The target is a BON domain-containing protein from Betaproteobacteria, possibly just one domain of it: MKKTSLILLCSVFLFTACSTTPGQEAKAPSDPKLTGVALAAAVKGSLDNDLALQKFNLKVKAKDADVTIEGAVDEGEQIALAGMIAEKVKGVRYVDNKIDAKN

The starting binder is a nanobody, numbered sequentially along its chain, as is the target: QVQLVESGGGLVQAGGSLRLSCAASGFTVSERNMYWYRQAPGKEREWVAAIFRGGSRTEYADSVKGRFTISRDNAKNTVYLQMNSLKPEDTAVYYCYVGLGGDYWGQGTQVTVSA

A model of the two together, with the target as the first chain:
């Protein structure tokens, strides 16, 4: 029996596990984890990019995957629009919509 | 799988009332913000009403305030739209909506208000 084969088998085992393991090259997690501050920033960005909402400078807080939106807008349609935008952001679980309408 | 099924539409004379239902499955309605939208022929879909998660806070489009009431029955996992004092301008297909990382719409229910 080849003692060299046993050593080579250990080397092949180690290299095979390292070189053929799924995720080895570009195998970062397939979805980035957006929670807390990073998630709040993503939601804030989506709200600030909306032409109807950007003027209100709405505030976003997040705890883990749960988002709270605060501020004031002019009418109820803008409250609903903000909720819809936030609820579509990847990683958001719950949206607590605390926006008030002035009118 | 998320499903929303609207019902209760029909033909009604102006000044009449209808109650729409949105039966939901695949999620719990009390845990989500729920919305009614409508689309009249040749027009874009427009928001009508919202009921917010956890409580009974509601918001309405100005055109329906005082006439329409959104509500939910958590035991039936169903959202309602009570429509009173209906006008011909309320003629549309009415849609239930929920956002769950994407857009989820029902197939809609036709409401026709005759003069």
């Amino acid at each position: 029996m080849k003692k060299t084969s046993l050593i080579l088998l250990c080397s092949v085992f180690l290299f095979t596990a390292c070189s053929t393991t799924p995720g080895q090259e570009a195998k970062a997690p397939s979805d980035p984890k957006l929670t807390g501050v990073a998630l709040a920033a993503a939601v804030k960005g989506s709200l600030d990019n909306d032409l109807a909402l950007q003027k209100f400078n709405l505030k976003v807080k997040a705890k883990d995957a749960d988002v709270t939106i605060e501020g004031a807008v002019d009418e109820g349609e803008q409250i609903a629009l903000a909720g819809m935008i936030a609820e579509k952001v990847k990683g958001v679980r719950y949206v607590d919509n605390k926006i008030d309408a002035k009118n | 799988q998320v499903q929303l099924v609207e019902s209760g539409g029909g033909l009604v004379q102006a000044g009449g009332s209808l109650r729409l239902s949105c039966a939901a499955s695949g999620f719990t309605v009390s845990e989500r913000n729920m919305y009614w939208y409508r689309q009249a022929p040749g027009k874009e879909r427009e928001w009508v009403a919202a009921i917010f998660r956890g409580g009974s806070r509601t918001e309405y489009a100005d055109s329906v305030k005082g006439r329409f009431t959104i509500s939910r029955d958590n035991a039936k996992n169903t959202v309602y739209l009570q429509m009173n004092s209906l006008k011909p301008e309320d003629t549309a297909v009415y849609y239930c909506y929920v956002g769950l990382g994407g857009d989820y719409w029902g197939q809609g229910t036709q409401v026709t208000v005759s003069a």

All structures and outcomes here are computed predictions, and none has been tested in the laboratory.

What happens with Tyr35Leu, in the binder's CDR1?

This swap ranks far lower than the starting design. Tyr35 rests against the target's helix at Ala80 and Glu87 and hydrogen-bonds to Glu87, whereas the leucine variant finds no reliable placement. Leucine is shorter and has no hydroxyl, which suggests that this spot needs tyrosine's reach, its polar tip or both.

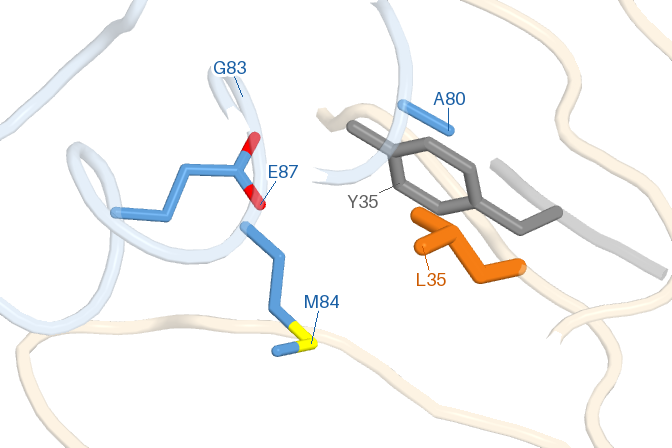
Tyr35Leu is shown near target Ala80, Met84 and Glu87, with the old side chain gray, the new one orange and target residues blue. The close-ups each come from a single predicted structure, whose polar contacts are dashed; the text goes by what most predictions agree on, which may be fewer bonds.

How does Glu31Asp + Arg57Lys + Tyr97Glu + Gly102Val compare with the starting design?

It ranks about level and is not kept. In CDR2, Lys57 preserves arginine's hydrogen bonds to the backbone of target Asn97 and Ile99. The pose shifts: binder Asp31 settles against target Tyr94, and Val102 grazes target Lys88. In CDR3, Glu97 gives up most of tyrosine's contact with target Met84, but binder Tyr35 now meets that methionine, so gains and losses may cancel.

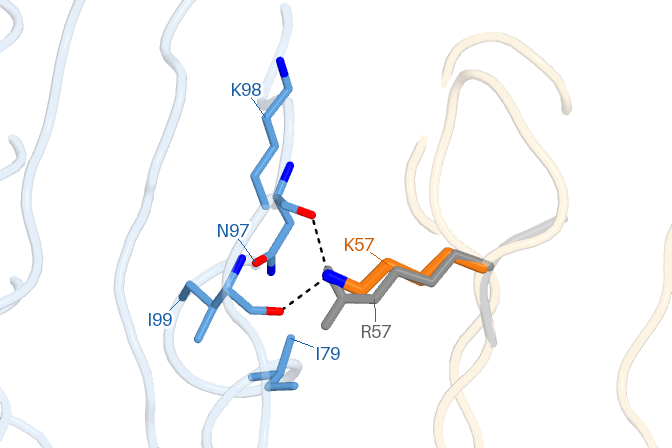
Arg57Lys is shown near target Asn97, Lys98 and Ile99, with the old binder laid onto the new pose.

What about Phe52Leu + Arg57Thr, both in CDR2?

The result is a much poorer predicted binder. Leu52 keeps phenylalanine's contact with target Asn97 but loses Ile79. Thr57 makes no lasting contact, probably because it is too short to reach the backbone that arginine bonds to. Either loss could contribute.

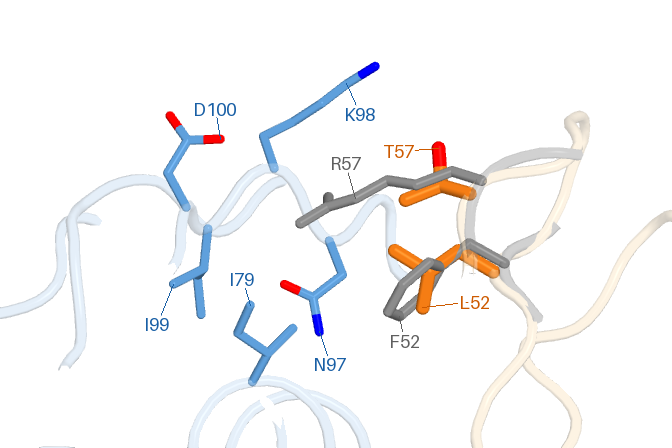
Arg57Thr and Phe52Leu are shown with target Ile79, Asn97 and Ile99.

How does Phe52Tyr + Gly99Tyr fare?

The pair is computed to be strongly unfavorable. Tyr52 stays on target Asn97 but leaves Ile79. In CDR3, Tyr99 lies against target Glu87 and Lys88, where glycine made little contact. Meanwhile binder Gly101 loses its backbone hydrogen bond to Glu87, and Tyr35 trades target Ala80 for Met84. The added bulk may unsettle the fit along the helix.

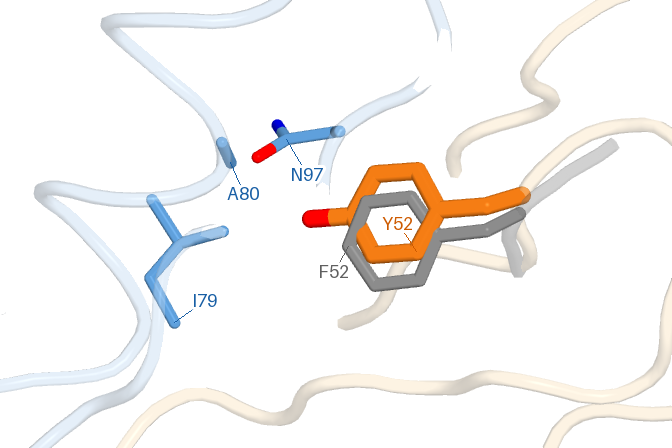
Phe52Tyr is shown beside target Ile79, Ala80 and Asn97.

What comes of Arg32Ile + Arg57Gln?

This design ranks far lower. In CDR1, Ile32 still leans on target Tyr94 but cannot supply arginine's hydrogen bond to the backbone of Arg93. Gln57 only brushes target Asn97 and Ile99. Binder Glu31 and Asn33 gain packing on target Tyr94 and Glu87 respectively, apparently too little to offset the lost bonds.

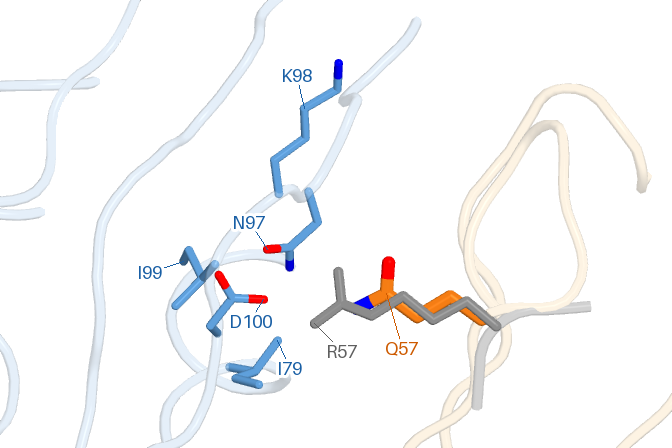
Arg57Gln is shown near target Asn97, Lys98 and Ile99.

And Arg32Leu + Asn33Tyr + Arg57Leu + Tyr97Gly?

The set is computed to be highly unfavorable, with no dependable pose. It removes binder Asn33, which bridges the target's helix and strand by hydrogen-bonding to Glu87 and the backbone of Val95. Both arginines' backbone bonds and Tyr97's cover of target Met84 are also given up, so no single cause can be identified.

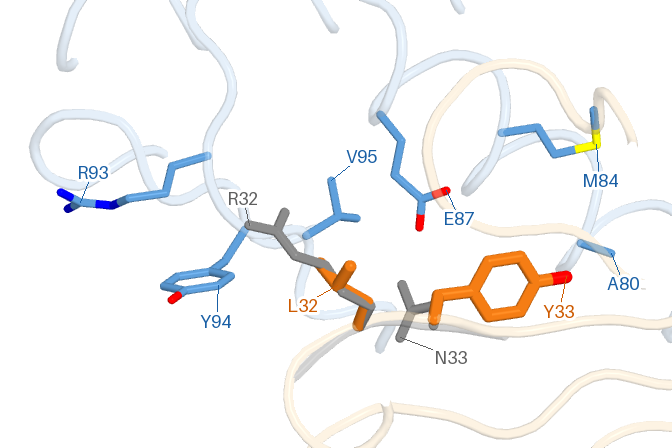
Asn33Tyr and Arg32Leu are shown near target Glu87, Arg93, Tyr94 and Val95, with the variant laid onto the earlier design's pose.

Where does Phe52Leu + Gly54Pro land?

It ranks higher and becomes the current lead. Leu52 only skims target Ile79 and Asn97, but Pro54 sits against target Asp96 and Lys98, where glycine had no stable contact. Binder Arg53 gains packing on target Val95 and a backbone-to-backbone hydrogen bond with Asn97, and Arg57 forms a salt bridge with target Asp100. Together the swaps seem to seat CDR2 more closely along the target's strand. Since Leu52 is tolerated here, Thr57 looks the likelier problem in their earlier pairing.

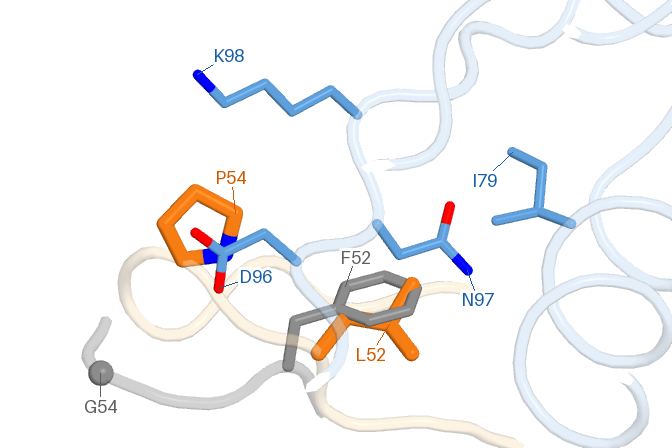
Phe52Leu and Gly54Pro are shown with target Ile79, Asp96, Asn97 and Lys98.

What does Asp103Glu do in CDR3?

It is computed to be roughly neutral, and the current lead stays. Both acids form a salt bridge with target Lys88. The longer glutamate also packs against that lysine, without a clear benefit.

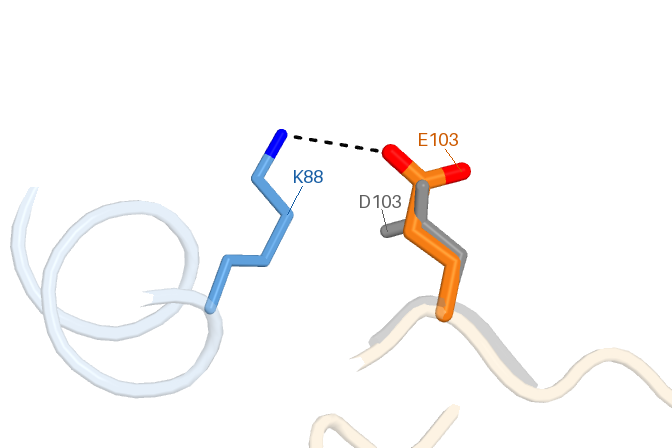
Asp103Glu is shown beside target Lys88.

How does the current lead respond to Tyr35Pro + Arg53Lys + Tyr97Arg + Gly99Asp?

It becomes a far poorer predicted binder, with no well-defined pose. Replacing Tyr35 again removes its bond to target Glu87, and proline may distort the binder's own strand. Lys53 replaces an arginine that lies along target Tyr94, Val95 and Asp96 and forms a salt bridge with the last. Arg97 and Asp99 add charges near target Met84 and Glu87. Any of these could matter.

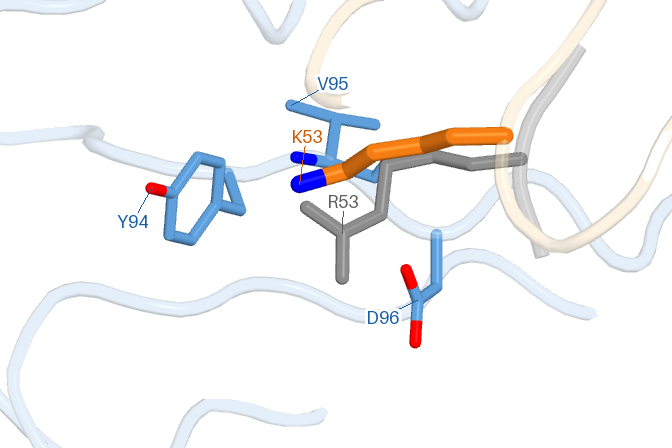
Arg53Lys is shown near target Tyr94, Val95 and Asp96, with the variant laid onto the earlier design's pose.

What is the effect of Pro54Ala + Gly99Leu?

The variant ranks far below the current lead and cannot be placed with confidence. Alanine lacks the ring that rests on target Asp96 and Lys98, while leucine adds bulk where glycine grazes target Glu87. The contacts do not reveal which swap is responsible.

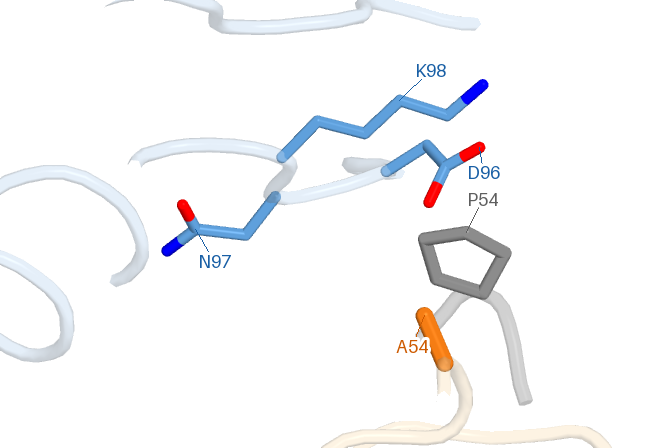
Pro54Ala is shown with target Asp96, Asn97 and Lys98.

What about Gly99Ile alone?

This swap is computed to be favorable and joins the current lead. Binder Ile99 packs against target Met84, Glu87 and Lys88, probably using the nonpolar stretches of those long side chains. That appears to outweigh losing binder Gly101's backbone bond to Glu87 and the salt bridges from Arg57 to target Asp100 and from Asp103 to target Lys88. Isoleucine's shape may matter, though tyrosine, aspartate and leucine were tried here only alongside other swaps.

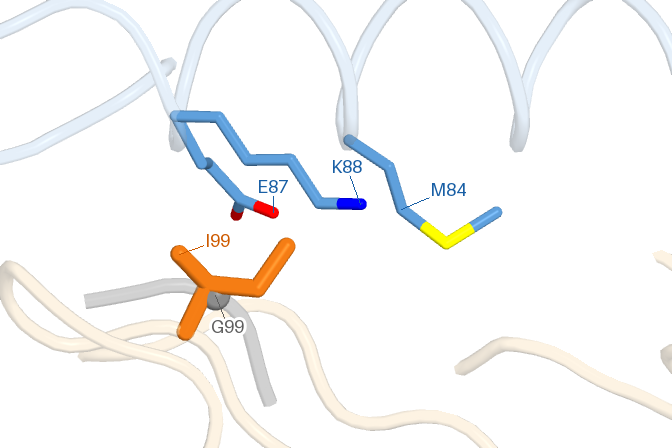
Gly99Ile is shown against target Met84, Glu87 and Lys88.

How does Arg32Gln + Arg53Tyr + Pro54Leu + Tyr97Arg turn out?

It ranks much lower. Gln32 makes only faint contact with target Arg93 and Tyr94. Tyr53 stays on target Tyr94 and Val95 but loses the salt bridge to Asp96 and the backbone bond to Asn97, while Leu54 keeps Asp96 but not Lys98. Binder Arg97 leaves target Met84 and brings a positive charge near Lys88, probably a repulsion. Binder Asp103 regains its salt bridge to Lys88, apparently not enough to compensate.

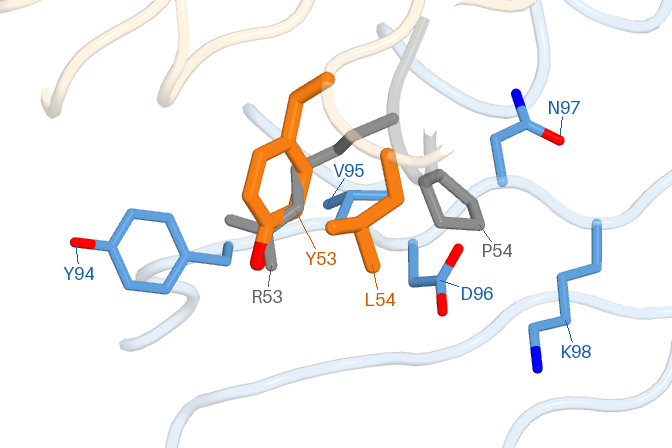
Arg53Tyr and Pro54Leu are shown along target Tyr94 through Lys98.

What follows from Arg32Ser + Arg57Lys?

The ranking hardly moves, and neither swap is adopted. Lys57 again holds the backbone of target Asn97 and Ile99. Ser32 loses arginine's contacts with target Arg93 and Tyr94 at little apparent cost. This suggests that those contacts are dispensable, and that earlier declines involving binder position 32 may owe more to the accompanying swaps.

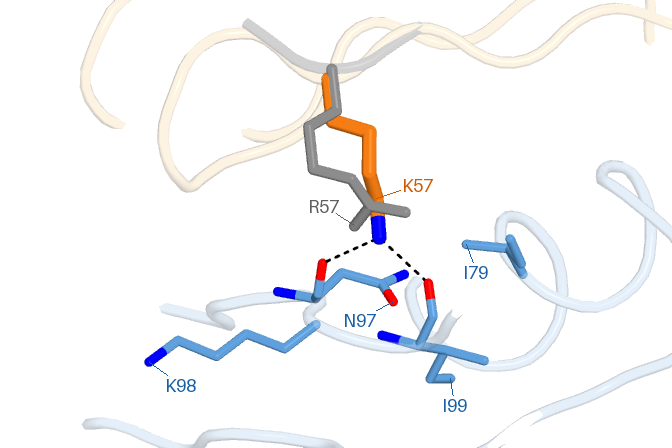
Arg57Lys is shown with target Ile79, Asn97 and Ile99.

How does Ser56Gly + Arg57Lys + Leu100Ile + Asp103Glu compare?

It is a better predicted binder, and all four swaps carry forward. Glu103 packs on target Lys88 and restores the salt bridge that aspartate no longer makes in the current lead. Lys57 keeps the backbone bonds, binder positions 56 and 100 have no persistent target contact before or after, and Tyr35 loses its packing on target Glu87. Glutamate's extra reach is a plausible reason for the gain, but it was neutral alone in an earlier design and is not isolated here.

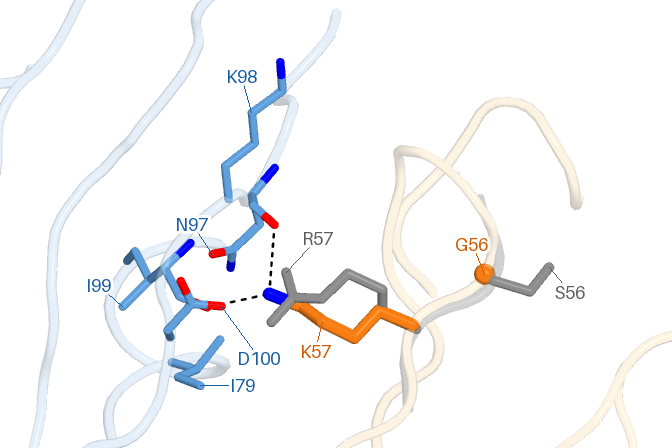
Arg57Lys and Ser56Gly are shown near target Asn97, Ile99 and Asp100.

What happens with Arg32Phe + Arg53Lys + Pro54Trp + Glu59Trp?

This combination is computed to be very unfavorable and yields no trustworthy pose. In CDR2, tryptophans replace Pro54, which sits on target Asp96 and Lys98, and Glu59, which sits on target Gly76 and Ile79. Crowding is plausible, but the arginines facing target Tyr94 change too, so the cause remains open.

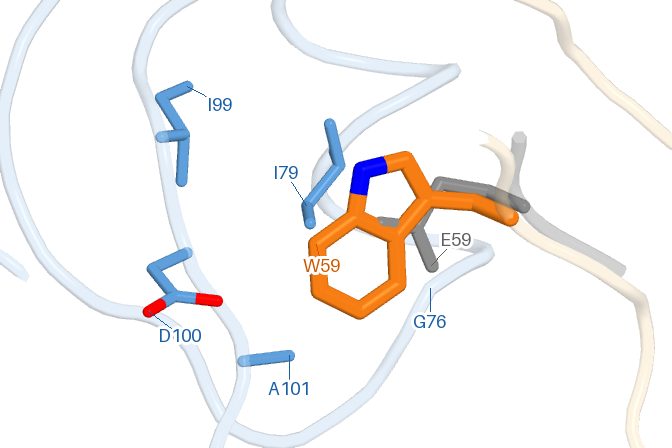
Glu59Trp is shown near target Gly76, Ile79 and Ile99.

What does Pro54Gly + Lys57Arg do?

It ranks about the same, leaving the current lead in place. Gly54 loses proline's contacts, and Arg57 bonds to the backbone of target Ile99 but not Asn97. Binder Arg53 loses its packing on target Val95 and Asp96 and its backbone bond to Asn97. The contacts do not explain why this costs so little, but proline appears not to be essential in this design.

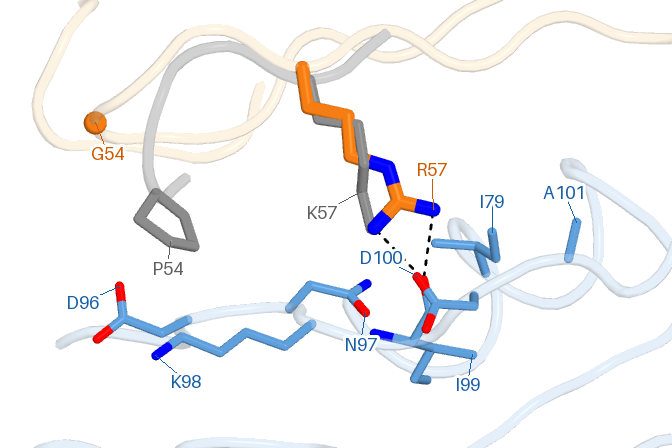
Lys57Arg and Pro54Gly are shown near target Asp96, Asn97, Lys98 and Ile99.

Which design is best overall?

It carries Phe52Leu + Gly54Pro + Ser56Gly + Arg57Lys + Gly99Ile + Leu100Ile + Asp103Glu. It ranks far higher than the starting design, and its interface is predicted with confidence.

Its sequence is: QVQLVESGGGLVQAGGSLRLSCAASGFTVSERNMYWYRQAPGKEREWVAAILRPGGKTEYADSVKGRFTISRDNAKNTVYLQMNSLKPEDTAVYYCYVIIGGEYWGQGTQVTVSA

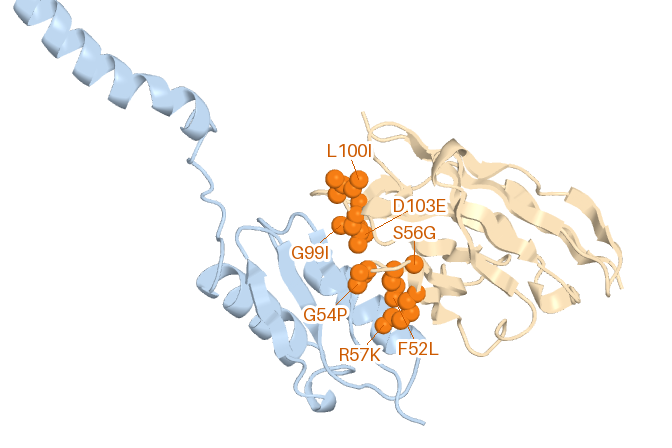
The final complex is shown with the target pale blue, the binder pale orange and side chains that differ from the start as orange spheres.

What does this target want from a binder?

The predictions favor gripping its helix and neighboring strand together. On the helix, they favor binder Tyr35 bonding to target Glu87 and a branched, nonpolar Ile99 against target Met84, Glu87 and Lys88, the two choices best supported by single swaps. An acid at binder position 103 complements Lys88. Binder Asn33 links helix and strand, while framework Tyr37 and Trp47, never varied, cover target Met84 and the stretch from Gly76 to Ala80.

Along the strand, the predictions favor binder Arg53 beside target Asp96, and a long, positive lysine or arginine at position 57 to reach the target's backbone. Leu52 with Pro54 helps as a pair, although glycine can serve at 54. Binder position 32 tolerates serine, and position 97 tolerates glutamate.

The predictions argue against replacing Tyr35. More tentatively, since these swaps came in groups, they disfavor shorter, uncharged residues at binder position 57, replacing Arg53, bulky residues at 54 and 59, and a positive charge at 97 near target Lys88.